Designing a minibinder against the Prunus farnesyltransferase alpha subunit

The target is protein farnesyltransferase/geranylgeranyltransferase type-1 subunit alpha from Prunus, possibly just one domain of it.

Target sequence: MDSDEEQEWVPFKNRPEWSDVVPVEQDDGPNPVVPIAYKEEFTETMNYFRALYRADERSPRALQLTTEAIKLNSGNYTVWHFRRLILKTLSADLQNELDFTEDIAKANSKNYQL

Starting binder: HLSPSEREEAEEQLKRLILFAFRNASLAAKDMDSVDIMRKAIKLMEAFDLDPDKIEMFKKQADRAAERIAREAGQ

Folding the sequences together gives this model.
Amino acid sequence: MDSDEEQEWVPFKNRPEWSDVVPVEQDDGPNPVVPIAYKEEFTETMNYFRALYRADERSPRALQLTTEAIKLNSGNYTVWHFRRLILKTLSADLQNELDFTEDIAKANSKNYQL
Amino acid sequence: HLSPSEREEAEEQLKRLILFAFRNASLAAKDMDSVDIMRKAIKLMEAFDLDPDKIEMFKKQADRAAERIAREAGQ
């Protein structure tokens, strides 16, 4: 983990290491009233999440994808569920997970106790 | 950004992950790296005020693991 904040987000479609993934758009989602300032980053991240989730790909890149998705919206049960499966499959380092948990908690909390 | 329900879900998932790490480190508790993970999880539980009535029990579990590891290393 390099830093707490990424300087500039690169769309997944422009990342060579993801070139084999066909993103999956949300099926029959509600016609949005259209969030005027909706983040393109979140939509694309979730499109790639759906692709890996459907394929059940429990790889290091899938772990990183869930990290990015959770940083954008930490309230999605399905993303956390898939992350947990990936962690078990990879026998991931529990210390790294506690560090990640601390980072997300700090980002979500207005309190300074953490 | 997060709706009230999403915030509640995020908090629940953070608590689950902290407890998951504590429980798995406790079950594996064969060296001090495992005890260090247990103790970090306890500090995060304290920061979130998670199960305050049980914090001392978790600390005793970590201390007992450390004592057992020390005894086994002396053999």

All structures and binding effects described here come from computation, not experiment.

Step 1. Ala10→Ser in the binder's first helix and Lys40→Arg in its second are together predicted to favor binding. Ala10 only packs against target Ser74, whereas the serine adds hydrogen bonds to Ser74 and Asn108. Arg40 keeps the lysine's packing on target Leu98 and salt bridges to Asp99 and Glu102, and also hydrogen-bonds to Gln95. Either could account for the gain, and both enter the reference, the best design so far.

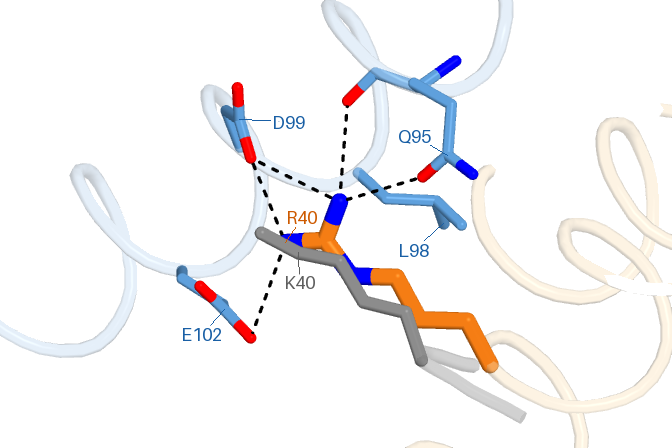
Lys40→Arg beside target Gln95, Leu98, Asp99 and Glu102, with the old side chain gray, the new one orange and target residues blue. Here and below, any dashes link polar atoms that lie close in one sampled model; a bond that most other predictions lack is treated as absent in the text.

Step 2. Leu14→Phe lowers the predicted affinity. The leucine, in the first helix, lies against target Trp80, Thr101, Ile104 and Ala105, but phenylalanine retains only Thr101 and Ala105. A flat, rigid ring apparently fits this hydrophobic patch less well, and Leu14 stays.

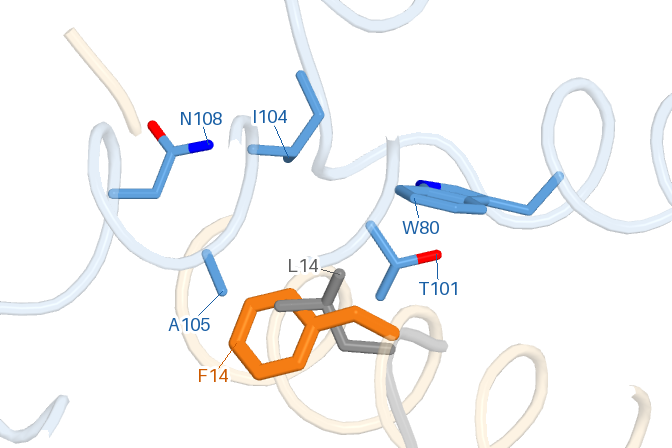
Leu14→Phe with target Trp80, Thr101, Ile104, Ala105 and Asn108.

Step 3. With Ser10→Thr and Gln13→Trp, the modelled interaction is badly undermined. In the reference, Ser10 bonds to target Ser74 and Asn108, while Gln13 packs on Trp80 and hydrogen-bonds to Arg84. The variant docks differently, with Thr10 at target Tyr77 and His81, and Trp13 against Trp80, Arg84, Leu87 and Glu97. The new packing evidently fails to compensate, and both replacements are dropped.

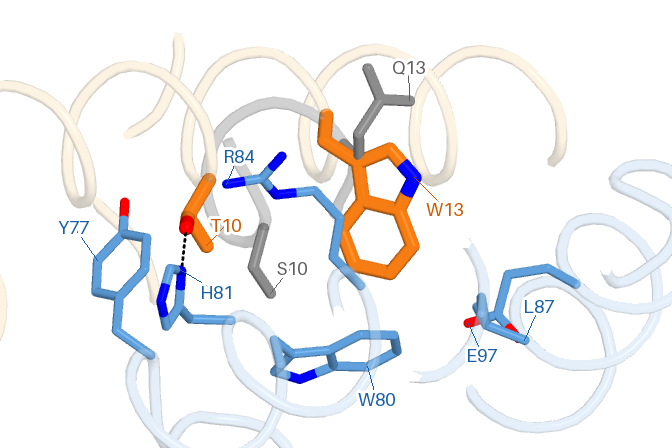
Ser10→Thr and Gln13→Trp, the old binder laid onto the new pose, with target Tyr77, Trp80, His81, Arg84, Leu87 and Glu97.

Step 4. For Gln13→Glu, the computed change in binding is a decrease. Glutamate still packs on target Trp80 and turns the hydrogen bond with Arg84 into a salt bridge, while binder Phe48 loses touch with target Tyr112. The local contacts do not explain the decline, though desolvating a charge beside an aromatic ring may be costly. Gln13 remains.

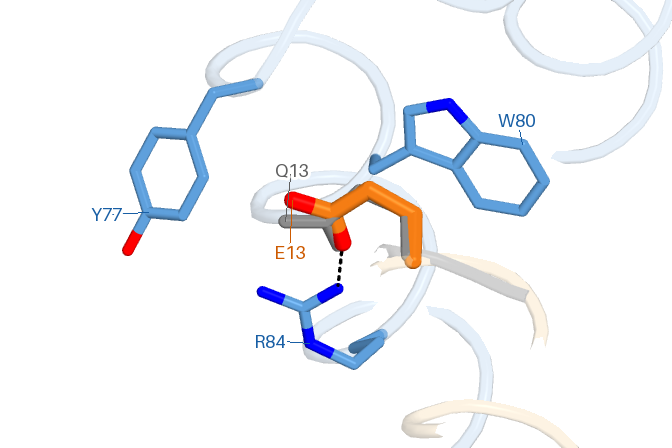
Gln13→Glu with target Tyr77, Trp80 and Arg84.

Step 5. Gln13→Trp, now alone, is expected to impair binding severely. Where glutamine fits against target Trp80 and Arg84, tryptophan leaves the binder without a reliable placement. The indole is probably too bulky here, and it could explain the loss in step 3 without the threonine. It is discarded.

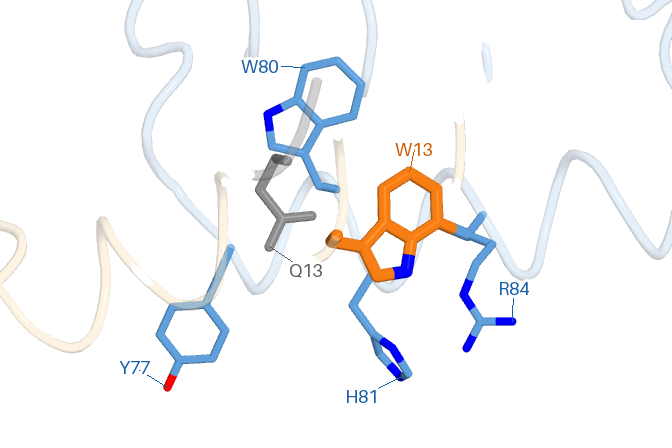
Gln13→Trp with target Tyr77, Trp80, His81 and Arg84.

Step 6. The next replacement is Ala21→Gly, and the predicted outcome is a decline. The alanine's methyl group rests on target Leu94 and Leu98. Glycine only grazes Leu94, although binder Asn24 now packs there. Lost hydrophobic contact and a more flexible first helix may both contribute, and Ala21 is kept.

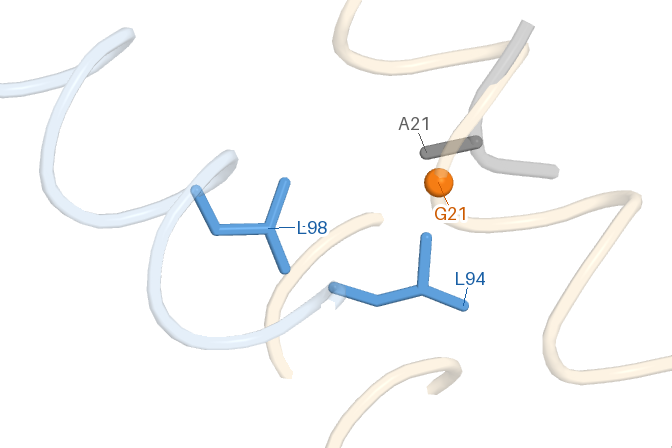
Ala21→Gly with target Leu94 and Leu98.

Step 7. The combined effect of Gln13→Met and Leu17→Val is computed to be unfavorable. Met13 packs on target Gly75, Tyr77 and Trp80 but gives up the hydrogen bond to Arg84. One helical turn along, the shorter Val17 keeps Trp80 and trades target Phe100 for Glu97. Binder Glu9 also leaves Gly75 and Tyr77. The loss cannot be assigned to either replacement, and neither is kept.

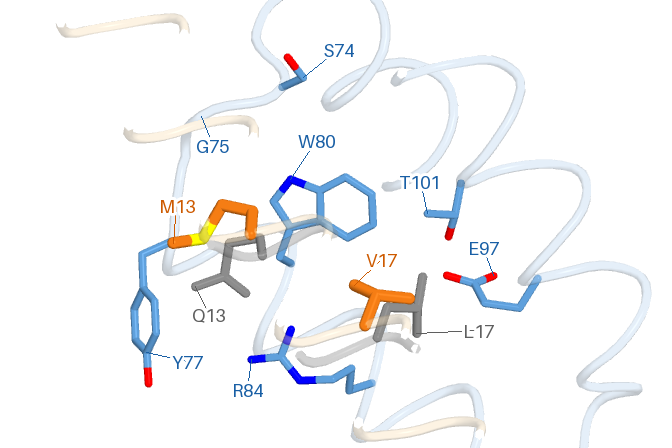
Gln13→Met and Leu17→Val with target Ser74, Gly75, Tyr77, Trp80, Arg84, Glu97 and Thr101.

Step 8. Leu14→Val with Leu17→Arg sharply lowers the predicted affinity. Both leucines pack on target Trp80 in the reference, and without them no dependable binding mode emerges. Valine may underfill the patch at position 14, or arginine may be crowded and repelled near target Arg83 and Arg84. The reference stands.

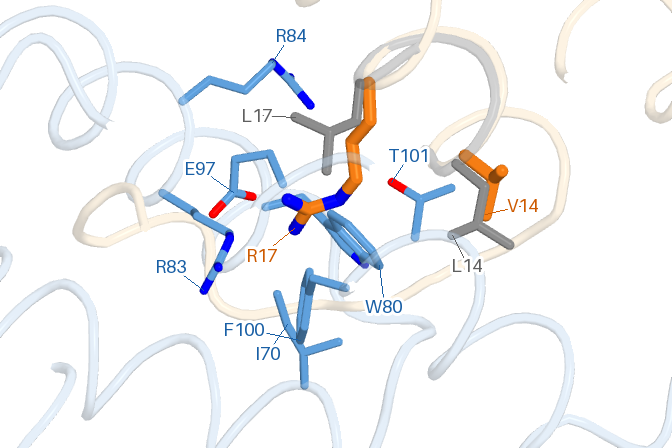
Leu14→Val and Leu17→Arg, laid onto the earlier pose, with target Ile70, Trp80, Arg83, Arg84, Glu97, Phe100 and Thr101.

Step 9. With Ala41→Trp, the modelled interaction is greatly weakened. This second-helix alanine only brushes target Leu98, yet tryptophan leaves the docking uncertain. A light contact need not mean spare room: the ring probably collides with the target or disturbs the binder's own helix packing. Ala41 stays.

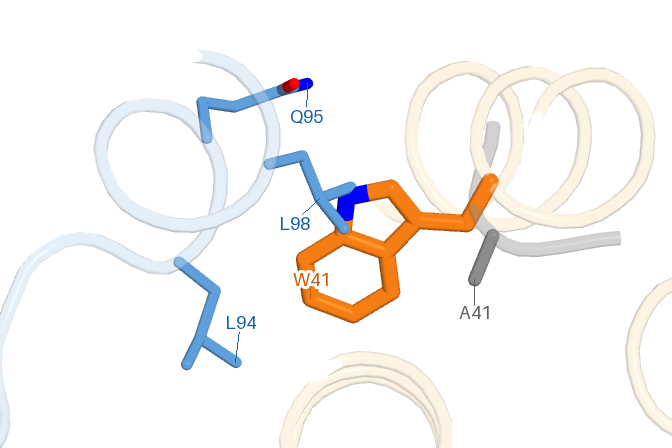
Ala41→Trp, laid onto the earlier pose, with target Leu94, Gln95 and Leu98.

Step 10. Arg40→Gly gives a decrease in computed binding. The arginine's contacts with target Gln95, Leu98, Asp99 and Glu102 all disappear, and the binder shifts, leaving Gly40 loosely near Ala105, Asn108 and Ser109. A long, basic side chain seems to hold the second helix on this acidic patch, and Arg40 is retained.

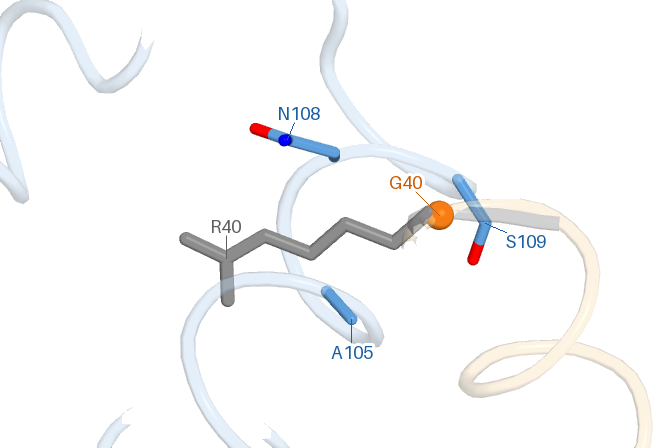
Arg40→Gly, the old binder laid onto the new pose, with target Ala105, Asn108 and Ser109.

Step 11. Asn24→Glu with Ile37→Val is expected to improve binding. Asn24, in the first helix, hardly reaches target Leu94, whereas the longer glutamate packs on both Leu94 and Lys88, whose charge it complements. Val37, in the second helix, preserves the isoleucine's packing on target Leu94 and Gln95, and binder Ala21 loses Leu94. The contacts point toward Glu24, but it is not tested alone. The pair becomes part of the reference.

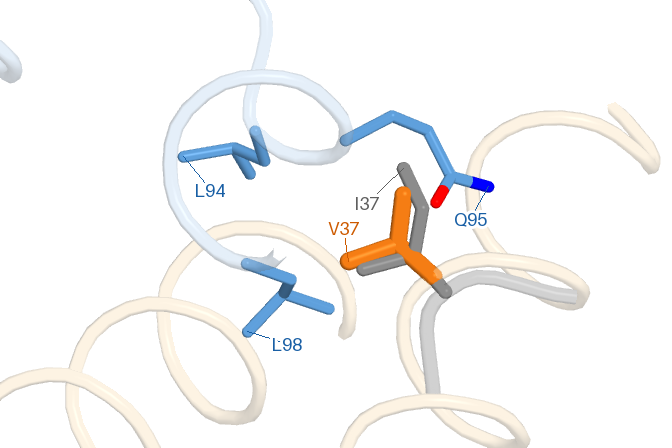
Ile37→Val with target Leu94, Gln95 and Leu98.

Step 12. Gln13→Asn and Arg16→Glu are made together, and predicted binding is essentially unchanged. Asn13 keeps target Trp80 and hydrogen-bonds to the Ser74 backbone instead of Arg84. Glu16 converts a like-charge encounter with Arg84 into a salt bridge, and binder Glu24 forms another with target Lys88. Binder Glu6, however, lets go of target Asn73 and Gly75. Gains and losses may cancel, and the pair is not adopted.

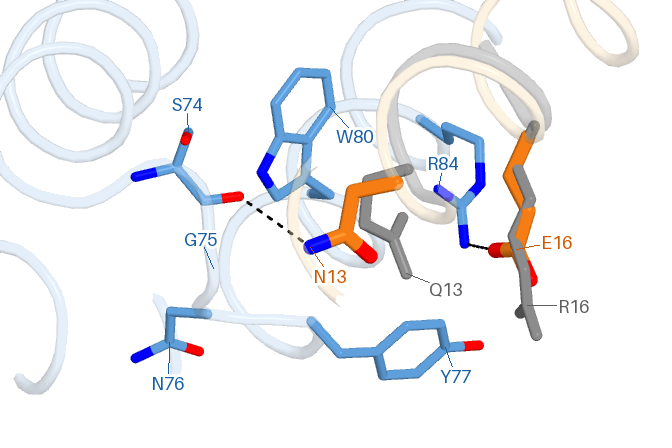
Gln13→Asn and Arg16→Glu with target Ser74, Gly75, Asn76, Tyr77, Trp80 and Arg84.

Step 13. Glu9→Asn with Arg16→Tyr is computed to be unfavorable. In the first helix, Asn9 exchanges packing on target Gly75 and Tyr77 for a hydrogen bond to the Gly75 backbone. Tyr16 removes the repulsion with target Arg84 but scarcely contacts it. Relieving that repulsion is evidently not enough in this pair, and both are dropped.

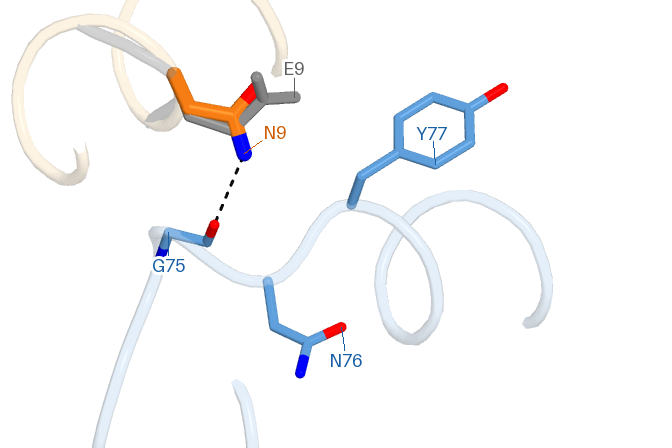
Glu9→Asn with target Gly75, Asn76 and Tyr77.

Step 14. Leu17→Gln raises the predicted affinity. Leucine packs on target Trp80 and Phe100. Glutamine gives up Phe100 but keeps Trp80, and it packs against and hydrogen-bonds to both Arg84 and Glu97. A neutral amide can accept from one and donate to the other, which neither the valine nor the arginine tried earlier can do. Nearby, binder Glu6 loses its target contacts, while Leu2 gains target Asn108 and Arg16 gains Tyr77. Gln17 joins the reference.

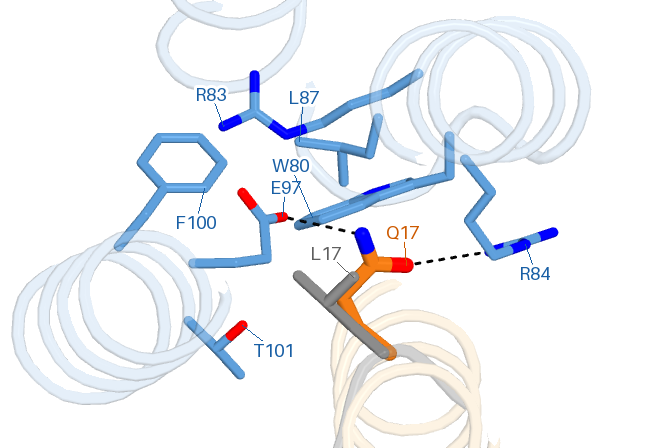
Leu17→Gln with target Trp80, Arg83, Arg84, Leu87, Glu97, Phe100 and Thr101.

Step 15. With Val37→Ile and Arg40→Lys, both returns to starting residues, the modelled interaction is about as strong as before. Ile37 covers target Leu94 and Gln95 as valine does. Lys40 retains Leu98 and the Asp99 salt bridge but loses the bonds to Gln95 and Glu102. Those bonds seem dispensable here, hinting that Ser10 and Glu24 mattered more in steps 1 and 11. The reference keeps Val37 and Arg40.

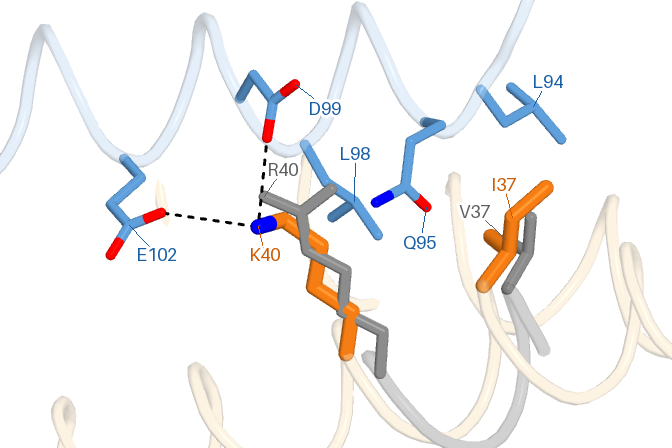
Val37→Ile and Arg40→Lys with target Leu94, Gln95, Leu98, Asp99 and Glu102.

Step 16. For Glu11→Asp, the computed change in binding is negligible. Neither side chain at this first-helix position makes a persistent contact with the target, and the charge is conserved. Glu11 stays.

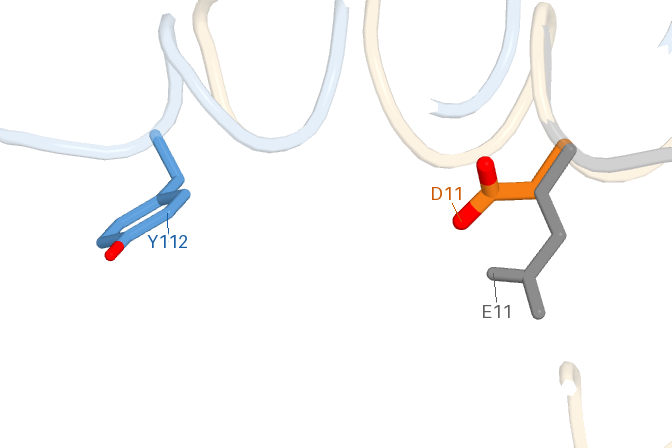
Glu11→Asp with target Tyr112.

The best design overall is that of step 14, carrying Ala10→Ser, Leu17→Gln, Asn24→Glu, Ile37→Val and Lys40→Arg. It is predicted to bind far better than the starting binder, with a confidently modelled interface.

Final binder: HLSPSEREESEEQLKRQILFAFREASLAAKDMDSVDVMRRAIKLMEAFDLDPDKIEMFKKQADRAAERIAREAGQ

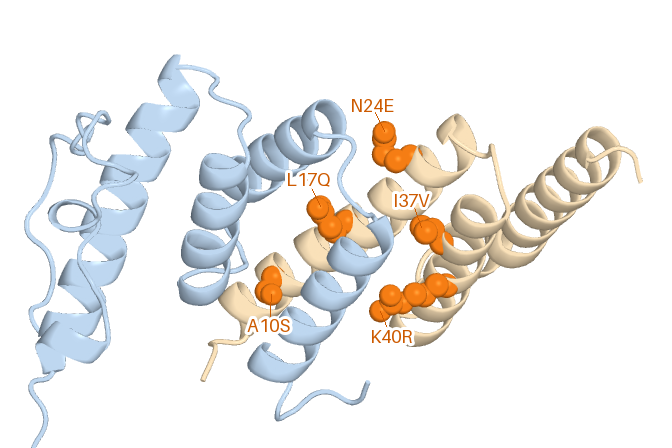
The final complex, target pale blue and binder pale orange, with side chains that differ from the start as orange spheres.

Against this target, the predictions favor a first helix that surrounds target Trp80 with medium-sized side chains: a neutral amide at binder position 13, leucine at 14 for the hydrophobic patch, and glutamine at 17 bridging target Arg84 and Glu97. Binder Phe20 packs on target Arg84, Leu87 and Lys88, and Ala21 supplies a methyl group for Leu98. Serine at 10, bonding to target Ser74 and Asn108, and glutamate at 24, beside Lys88 and Leu94, are favored too, though each arrived with another replacement.

On the second helix, the predictions favor valine or isoleucine at 37 against target Leu94, arginine or lysine at 40 facing Asp99, and a small residue at 41, with binder Leu44 resting on target Leu98 and Glu102. They argue against tryptophan at 13 or 41, phenylalanine at 14, glycine at 21 or 40, and valine at 14 combined with arginine at 17. Neither design that adds a salt bridge to target Arg84 improves predicted binding, so charge pairing alone is a poor guide there.